# Designing a minibinder against dihydrofolate reductase

The target is dihydrofolate reductase from Actinomycetota.

Target sequence: MIRAIAAIDDRLGLATDTGIPWNVPADVAHFRAMTASSNVLMGYATYAEFDRPMPERINYVATRRVEALRTGFMAVDDVVSFLSTGLVGDIWIIGGAAVYASTLPFIQELSLTRVQGDFGCTKFFPPFETSFRLTAEAVPPAADGVPAVRFQTWQRDLGLSKSEEAEDRSSSS

Starting binder: MKKKYKEAFEIIQKALKKFSEKYGIPYSGEAAFEDLDDDEEAFEAYKIYAEEFAKALKKLDEKDYKKFMKELNKAERYVKENQ

Here is the predicted structure of the unmutated complex.
């Protein structure tokens, strides 16, 4: 299954020009728990934030710059072809903005941390609510000096009625 | 980035900026898409982004949605015609 995990502010903001503008330890723990046993796919800018690969999984990086990658990262030079094979197994898309956008058609489940507030971001998650349905939400305990968050699960809404109608017309002829 | 993709990116970004300013819908500029180092992949990612932006715009104003989609289609045609 192809899933994405992201933290976004009230305006779908992912980051400023200088990085993630919030500090939410509960989200760091949540990210680790959700991705712990699964392969990950990231963009080059996101890769640059890691000193070393996350253990016990394949760390895929969307790039053609194979020689630039530190040991333990695996280049993916065509993300659409890679995900289209159906052979990738369970994978989490972990950012950044361009990789979320390019992979969005393949994503079946979103794990979204909703960070309360407007943090002046310059990079944004795609508007997604027309394509996905909220299926679960959890509110972790409040912490002093930490923005309020909600952990949400969204499932892709496939619009099956329209596709099934088109297939039915073809079949009935 | 090849000249045709630069021009197509600018068409989309100009439309995003215009309707973002009018309706307060945030948008990502070209810099957010530098993470993909293949021009065609980056352009396809930006098109997908713009299509989701367009769905949000459609809920607010059908005429401006249609104007936005004309610009998105113009950008796509520019890439196809400038092989």
């Amino acid at each position: 299954m192809i899933r994405a995990i992201a933290a976004i502010d009230d305006r779908l903001g992912l980051a400023t020009d200088t990085g993630i503008p919030w500090n939410v330890p509960a989200d760091v723990a949540h990210f680790r728990a959700m991705t712990a046993s699964s392969n990950v796919l990231m963009g080059y800018a996101t890769y640059a934030e890691f000193d070393r690969p996350m253990p016990e999984r394949i760390n895929y990086v969307a790039t053609r710059r194979v020689e630039a990658l530190r040991t333990g990262f695996m280049a993916v030079d065509d993300v659409v072809s890679f995900l289209s094979t159906g052979l990738v197994g369970d994978i989490w898309i972990i950012g950044g903005a361009a990789v979320y956008a390019s992979t969005l058609p393949f994503i079946q489940e979103l794990s979204l941390t909703r960070v309360q507030g407007d943090f002046g971001c310059t990079k944004f998650f795609p508007p997604f609510e027309t394509s996905f349905r909220l299926t679960a939400e959890a509110v972790p305990p409040a912490a002093d000096g930490v923005p309020a968050v909600r952990f949400q699960t969204w499932q892709r809404d496939l619009g099956l009625s329209k596709s099934e109608e088109a297939e039915d017309r073809s079949s009935s002829s | 980035m090849k000249k045709k993709y630069k021009e197509a990116f600018e068409i989309i970004q100009k439309a995003l900026k215009k309707f973002s300013e009018k309706y307060g819908i945030p948008y990502s500029g070209e810099a957010a898409f530098e993470d993909l180092d293949d021009d065609e992949e980056a352009f396809e990612a930006y098109k997908i982004y713009a299509e989701e932006f367009a769905k949000a715009l459609k809920k607010l104003d059908e005429k401006d949605y249609k104007k936005f989609m004309k610009e998105l289609n113009k950008a796509e045609r520019y890439v196809k015609e400038n092989q």

All structures and outcomes here are computed, and none has been tested by experiment.

## 1. D61N and R77K

Binder D61 lies in a loop and binder R77 in helix 4, and neither keeps a steady contact with the target. With D61N and R77K in place, the binder is predicted to outperform the running best, which so far is the starting design. The new side chains also stay off the target, so contacts do not explain the gain. Both substitutions are carried forward.

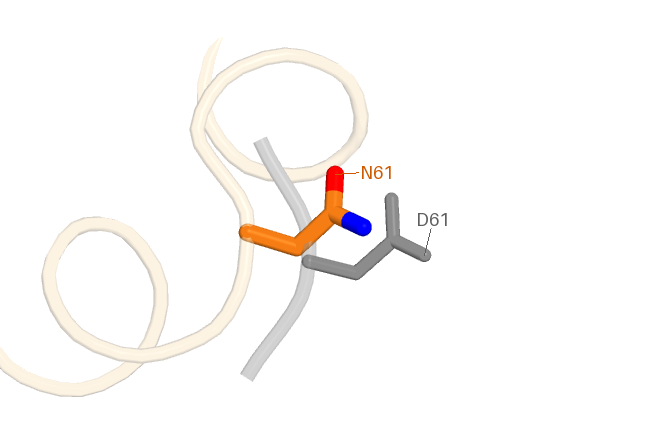
D61N, with no target residue near enough to draw; close-ups show the old side chain in gray, the new one in orange and target residues in blue. Only one of the repeated predictions is pictured each time, with dashes for its possible hydrogen bonds; the text goes by what most predictions agree on, which may be fewer bonds.

## 2. D37K and E52D

The binder's loop residue D37 hydrogen-bonds to target T63 and the R64 backbone, and forms a salt bridge with R65. Binder E52, in helix 3, rests against target L104, P126 and P127 and hydrogen-bonds to S131. The predicted verdict on D37K with E52D is a large loss. No reliable binding arrangement emerges. Lysine beside two arginines probably turns attraction into repulsion, though the shorter acid at 52 may also contribute.

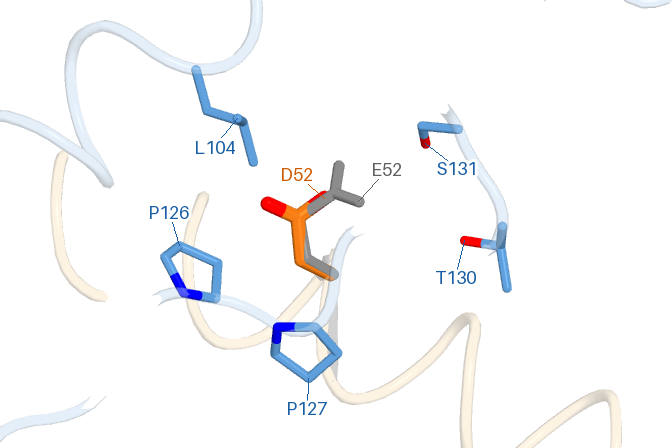
E52D, laid onto the earlier design's pose, with target L104, P126, P127, T130 and S131.

## 3. D35E and D37H

Binder D35, in helix 2, nestles against target G43, Y44 and A45 and hydrogen-bonds to the backbone of the last two, while binder D37 holds the target's T63–R65 loop. The D35E, D37H variant is expected to bind far less strongly than the running best. E35 touches target A45 and A98, and H37 merely leans on R65. Both sets of hydrogen bonds and the salt bridge are gone, so either substitution could be costly.

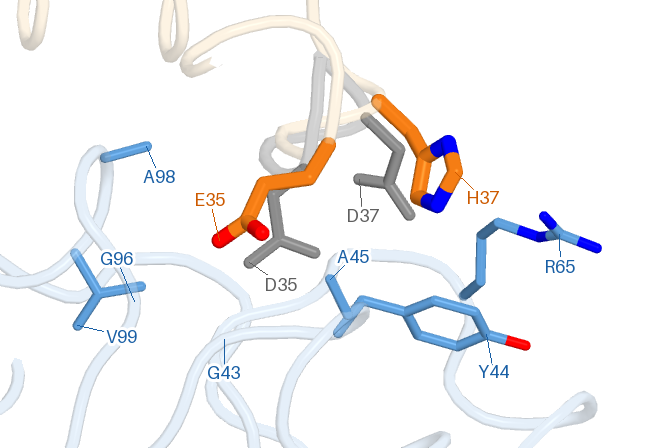
D35E and D37H, with target G43, Y44, A45, R65, G96, A98 and V99.

## 4. A32D

Binder A32, in helix 2, lies against target K123. Carrying A32D, the binder is predicted to be much weaker than the running best. The aspartate still touches K123 but forms no salt bridge with it. Binder G24 loses its backbone hydrogen bond to target R11, and binder E52 loses touch with target P126, suggesting that the larger side chain disturbs the overall fit.

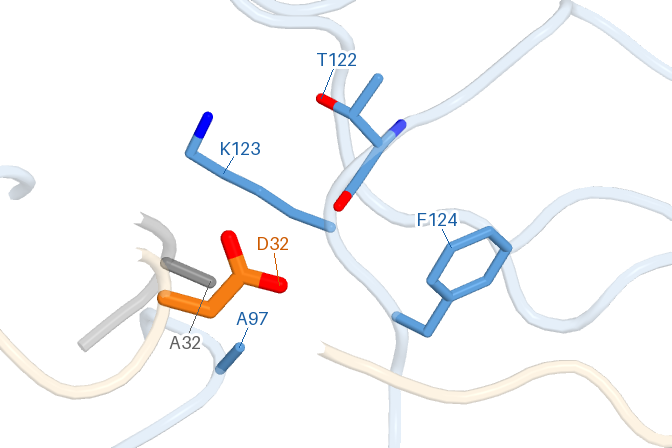
A32D, with target A97, T122, K123 and F124.

## 5. F33A and E52R

Binder F33, in helix 2, covers target A98 and A101, and binder E52 sits by target L104, P126, P127 and S131. With F33A and E52R in place, the modelled binder falls far short of the running best. Its position on the target becomes uncertain. Removing the ring plausibly uncovers a hydrophobic patch, but that effect cannot be separated from the charge reversal at 52.

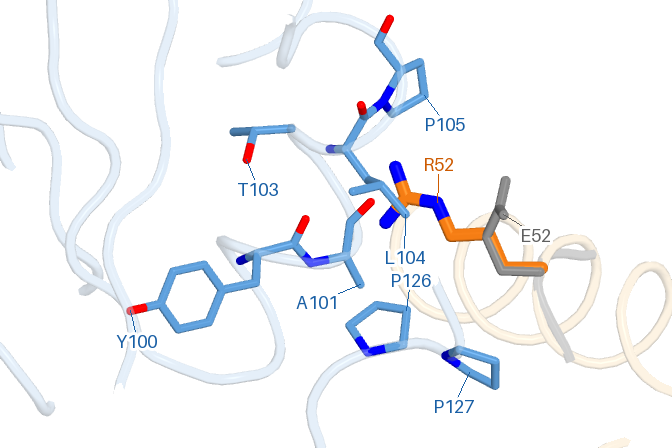
E52R, laid onto the earlier design's pose, with target Y100, A101, T103, L104, P105, P126 and P127.

## 6. E41Q

Binder E41, in helix 3, puts its negative charge close to another on target D78. For E41Q, the computed verdict is a gain. Q41 settles against D78 and hydrogen-bonds to the backbone of target D77 and V79. An amide of nearly the same size probably relieves the repulsion, and it can donate hydrogen bonds as well as accept them. E41Q joins the running best.

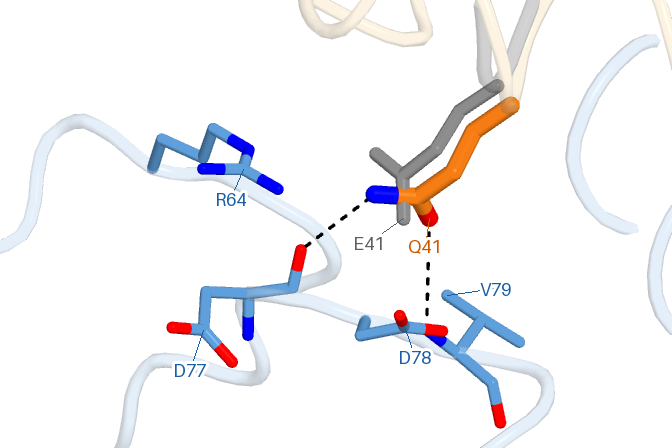
E41Q, with target R64, D77, D78 and V79.

## 7. D35E and D38M

Binder D35 hydrogen-bonds to the backbone of target Y44 and A45, and the binder's loop residue D38 forms a salt bridge with target R64. In the prediction, the D35E, D38M variant seems to bind far less strongly than the running best. E35 trades its original hydrogen bonds for one to the target G96 backbone. M38 spreads over target T63, R64 and D77 but cannot pair with a charge. The added packing apparently fails to replace the lost polar interactions.

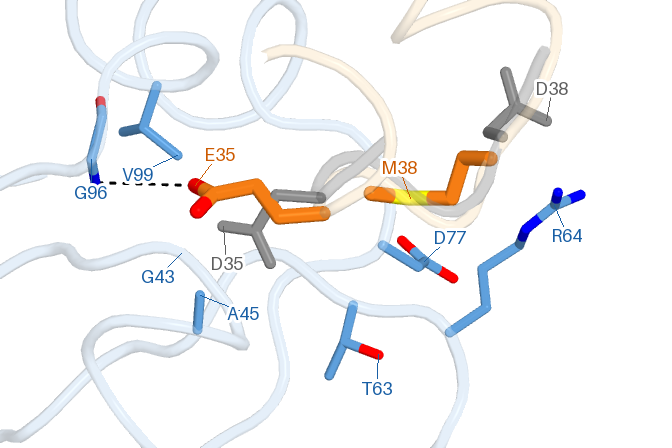
D35E and D38M, with target G43, A45, T63, R64, D77, G96 and V99.

## 8. A32D with Q41 present

Binder A32, which touches target K123, again becomes aspartate, now in a binder containing Q41. Carrying A32D, it is expected to be weaker than the running best. D32 again meets K123 without a salt bridge, and binder E52 again leaves target P126. The penalty is smaller this time, but a nearby lysine is evidently not enough to make an acid useful.

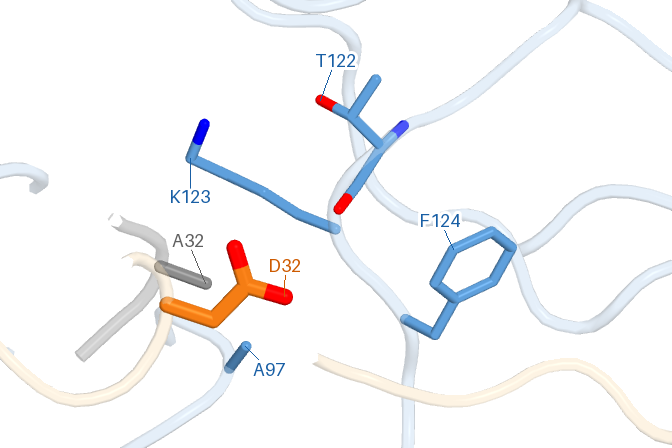
A32D, with target A97, T122, K123 and F124.

## 9. D35Y and E52M

Binder D35 fits against target G43, Y44 and A45, and binder E52 combines packing on target L104, P126 and P127 with a hydrogen bond to S131. With D35Y and E52M in place, the binder is predicted to underperform the running best by a wide margin. No dependable complex is found. A bulky ring is unlikely to reproduce aspartate's close backbone bonds, although the methionine may share the blame.

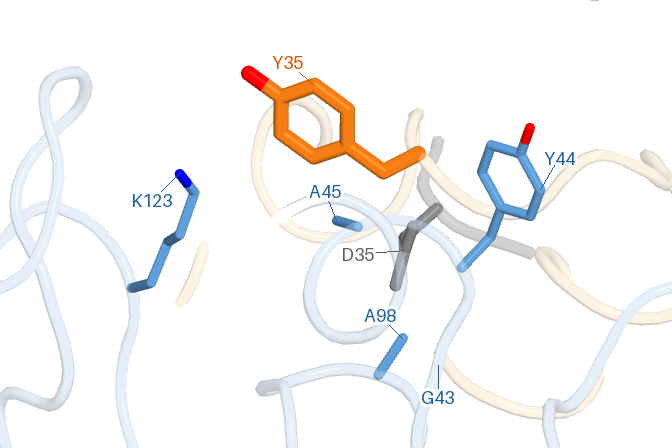
D35Y, with target G43, Y44, A45, A98 and K123.

## 10. D35E

Here the sole substitution lengthens binder D35, the hydrogen-bond partner of target Y44 and A45, by one methylene. The predicted verdict on D35E is a loss. Glutamate touches target G43, A45 and A98 but makes neither backbone bond. Since the charge is unchanged, reach is the likely issue: aspartate appears to place its carboxylate just where the backbone NH groups can meet it. The larger loss in design 7 suggests that D38M adds a cost of its own.

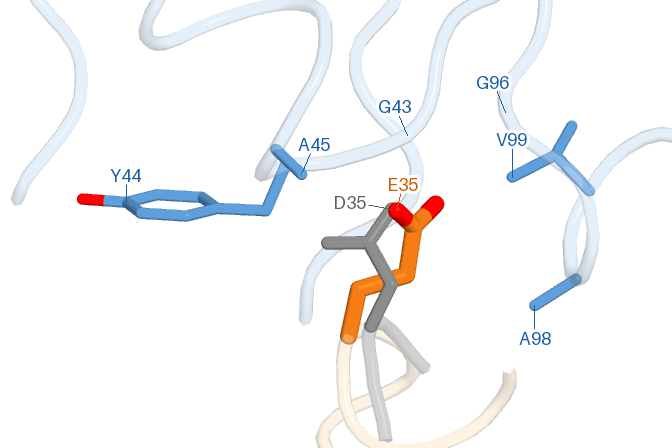
D35E, with target G43, Y44, A45, G96, A98 and V99.

## 11. A32I

Binder A32, beside target K123, becomes a branched hydrophobic residue. The A32I variant is modelled as binding far less strongly than the running best. I32 lies against target A97 and A98 instead. Some new packing appears elsewhere, but hydrogen bonds break between binder G24 and target R11 and between binder D35 and target Y44. With both aspartate and isoleucine disfavored, this position probably has room for only a small side chain.

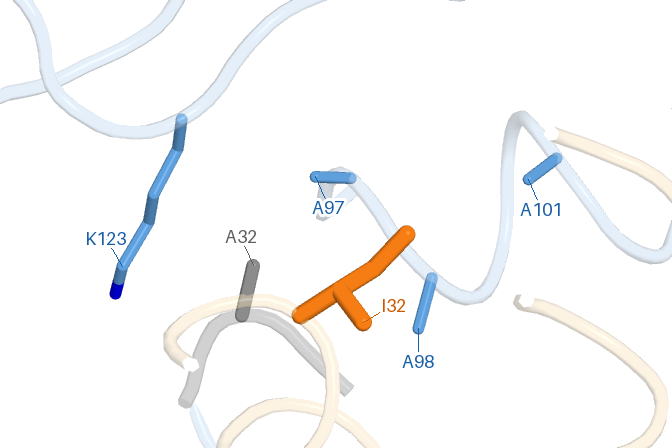
A32I, with target A97, A98, A101 and K123.

## 12. K59G

Binder K59, in helix 3, rests on target T130. Carrying K59G, the binder is predicted to be about as strong as the running best. Glycine keeps no steady hold on the target, so the lysine's contact seems to contribute little. The running best retains K59.

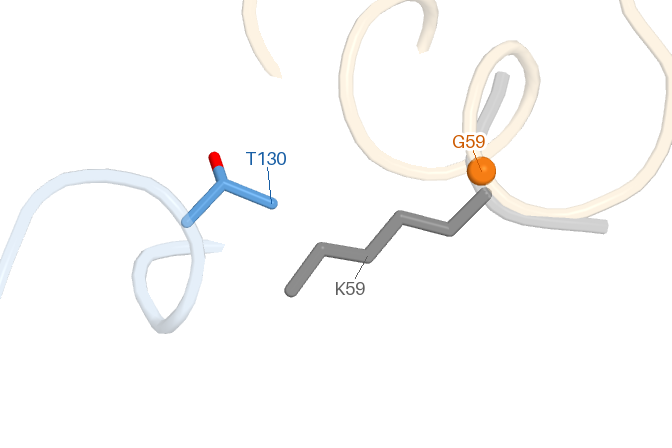
K59G, with target T130.

## 13. Y27L and I48F

The binder's loop residue Y27 only grazes target F124, while binder I48, in helix 3, sits against target S102 and P105. With Y27L and I48F in place, the computed binder does far worse than the running best. It has no well-defined placement on the target. Phenylalanine may be too bulky for the helical surface that isoleucine fits, or the tyrosine may be needed to shape its own loop.

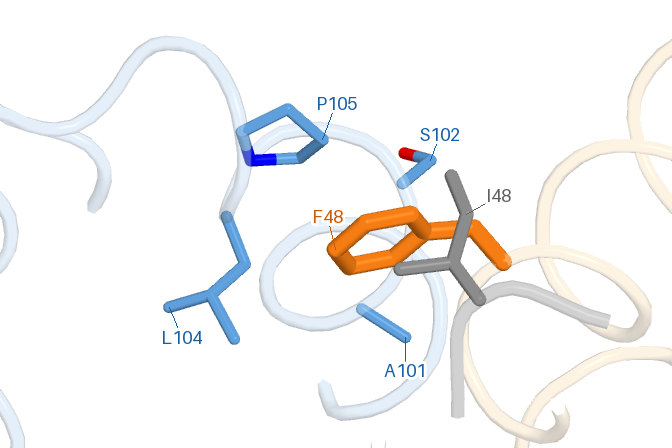
I48F, with target A101, S102, L104 and P105.

## 14. L36M and A45E

The binder's loop residue L36 touches target A98, and binder A45, in helix 3, lies against target S102. The predicted verdict on L36M with A45E is a heavy loss. The partners no longer dock convincingly. Forcing a long, charged side chain into an alanine-sized space is a plausible cause, though neither substitution is tested alone.

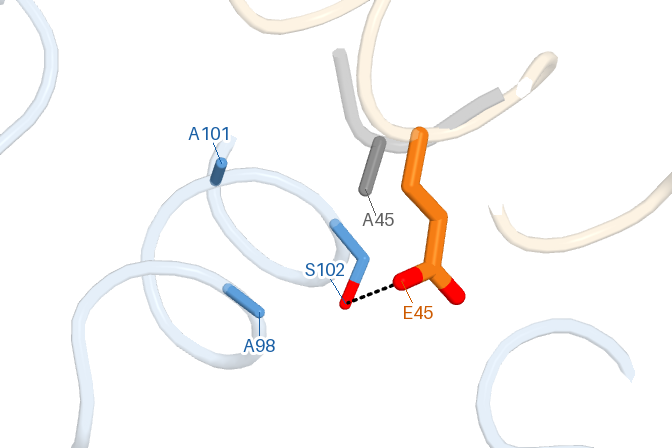
A45E, with target A98, A101 and S102.

## 15. P26Y and A56D

The binder's loop residue P26 rests on target R11 and F124, and binder A56, in helix 3, just brushes target P127 and T130. The P26Y, A56D variant is expected to bind less strongly than the running best. Y26 keeps both contacts and adds a hydrogen bond to target D118, while D56 remains marginal. However, binder G24 loses its bond to target R11. Proline's rigidity may help hold that loop in place, although A56D could also matter.

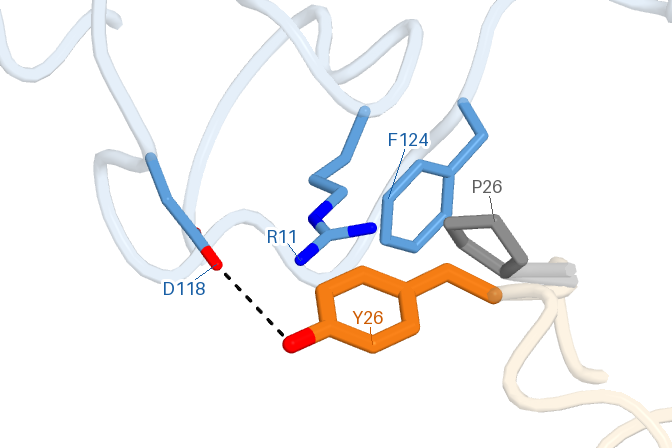
P26Y, with target R11, D118 and F124.

## 16. Y49Q

Binder Y49, in helix 3, leans on target P126. Carrying Y49Q, the binder is predicted to be stronger than the running best. Q49 makes only slight contact with target A101, and binder E52 leaves target P126. Meanwhile, binder P26 reaches target L12 and binder I48 reaches target A101. Removing the ring may let the neighboring surfaces settle together, making the benefit indirect. Y49Q is carried forward.

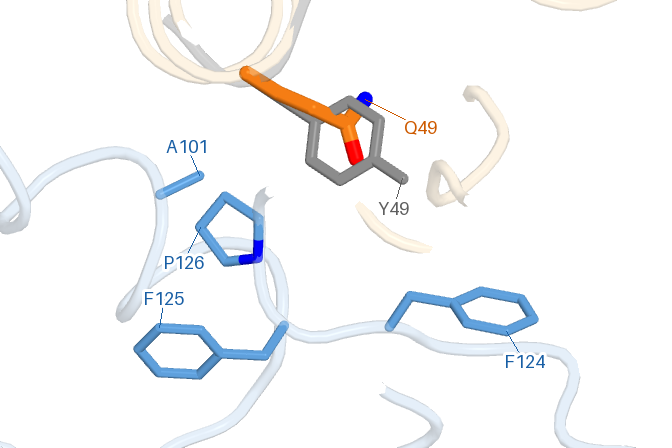
Y49Q, with target A101, F124, F125 and P126.

## 17. S28F

The binder's loop residue S28 hydrogen-bonds to the backbone of target F124. With S28F in place, the binder is expected to trail the running best by a long way. No trustworthy bound structure results. Phenylalanine both removes the hydroxyl and adds a ring close to a target strand, so lost bonding and crowding are both likely causes.

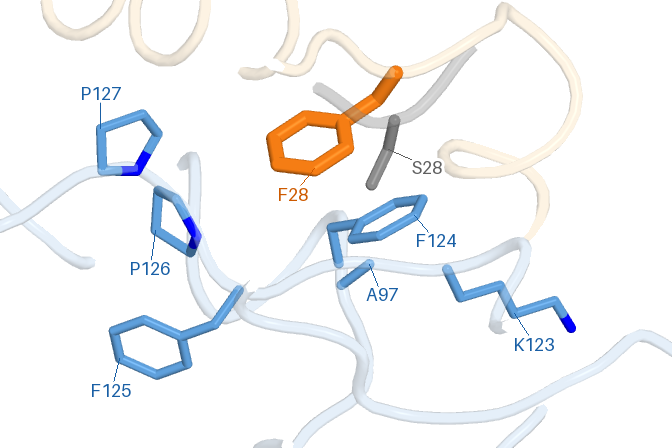
S28F, with target A97, K123, F124, F125, P126 and P127.

## 18. E52Y

Binder E52 now touches target L104 and P127 and hydrogen-bonds to S131. The computed verdict on E52Y is neutral. Tyrosine preserves the packing but drops the hydrogen bond, and binder P26 loses contact with target R11. Position 52 therefore seems not to require an acid, which hints that the partner substitutions matter in designs 2, 5 and 9. The running best retains E52.

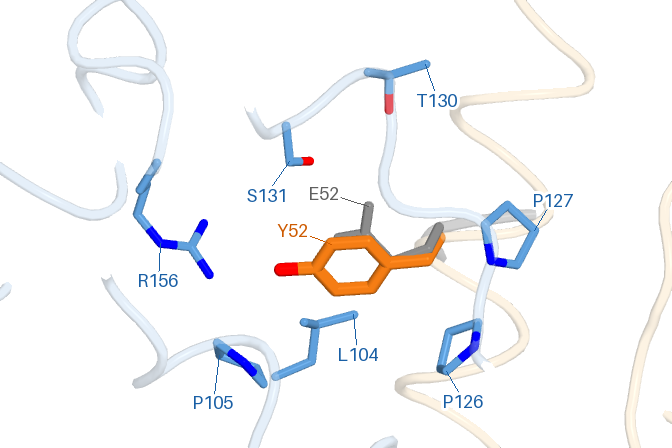
E52Y, with target L104, P105, P126, P127, T130, S131 and R156.

## The best design

The best binder is design 16, which combines E41Q, Y49Q, D61N and R77K. It has a confidently modelled interface and is predicted to bind far better than the start.

Final binder: MKKKYKEAFEIIQKALKKFSEKYGIPYSGEAAFEDLDDDEQAFEAYKIQAEEFAKALKKLNEKDYKKFMKELNKAEKYVKENQ

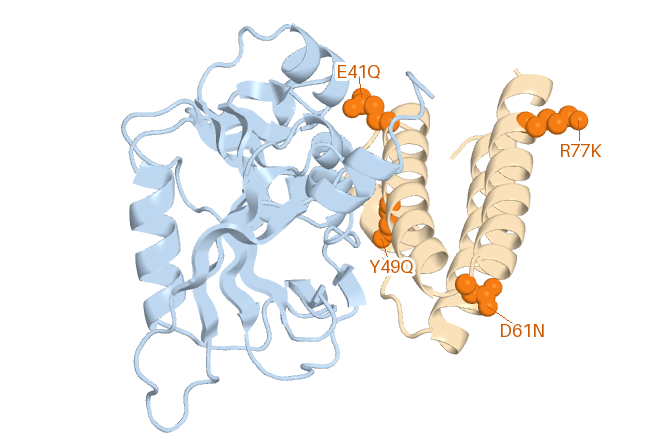
The final complex, with the target in pale blue, the binder in pale orange and the side chains that differ from the start as orange spheres.

## What the target wants

The predictions favor short polar side chains that meet the target's backbone: aspartate at binder position 35 for target Y44 and A45, and serine at 28 for target F124. Facing target R64 and R65, they favor keeping the acids at binder positions 37 and 38, although these are only changed alongside other residues. Beside target D78, they prefer neutral glutamine at binder position 41.

Binder F33, L36, A45 and I48 cover the target helix around A98–P105, and binder P26 rests by target R11, L12 and F124. Keeping them is the cautious choice, on evidence from paired substitutions. The binder is predicted to do best with a small residue at 32 and with glutamine over tyrosine at 49, whereas 52 tolerates tyrosine and 59 tolerates glycine.

The changes to avoid, by these predictions, are extra bulk at binder positions 28, 32 and 35, like charges facing each other, and new packing bought at the expense of well-placed hydrogen bonds.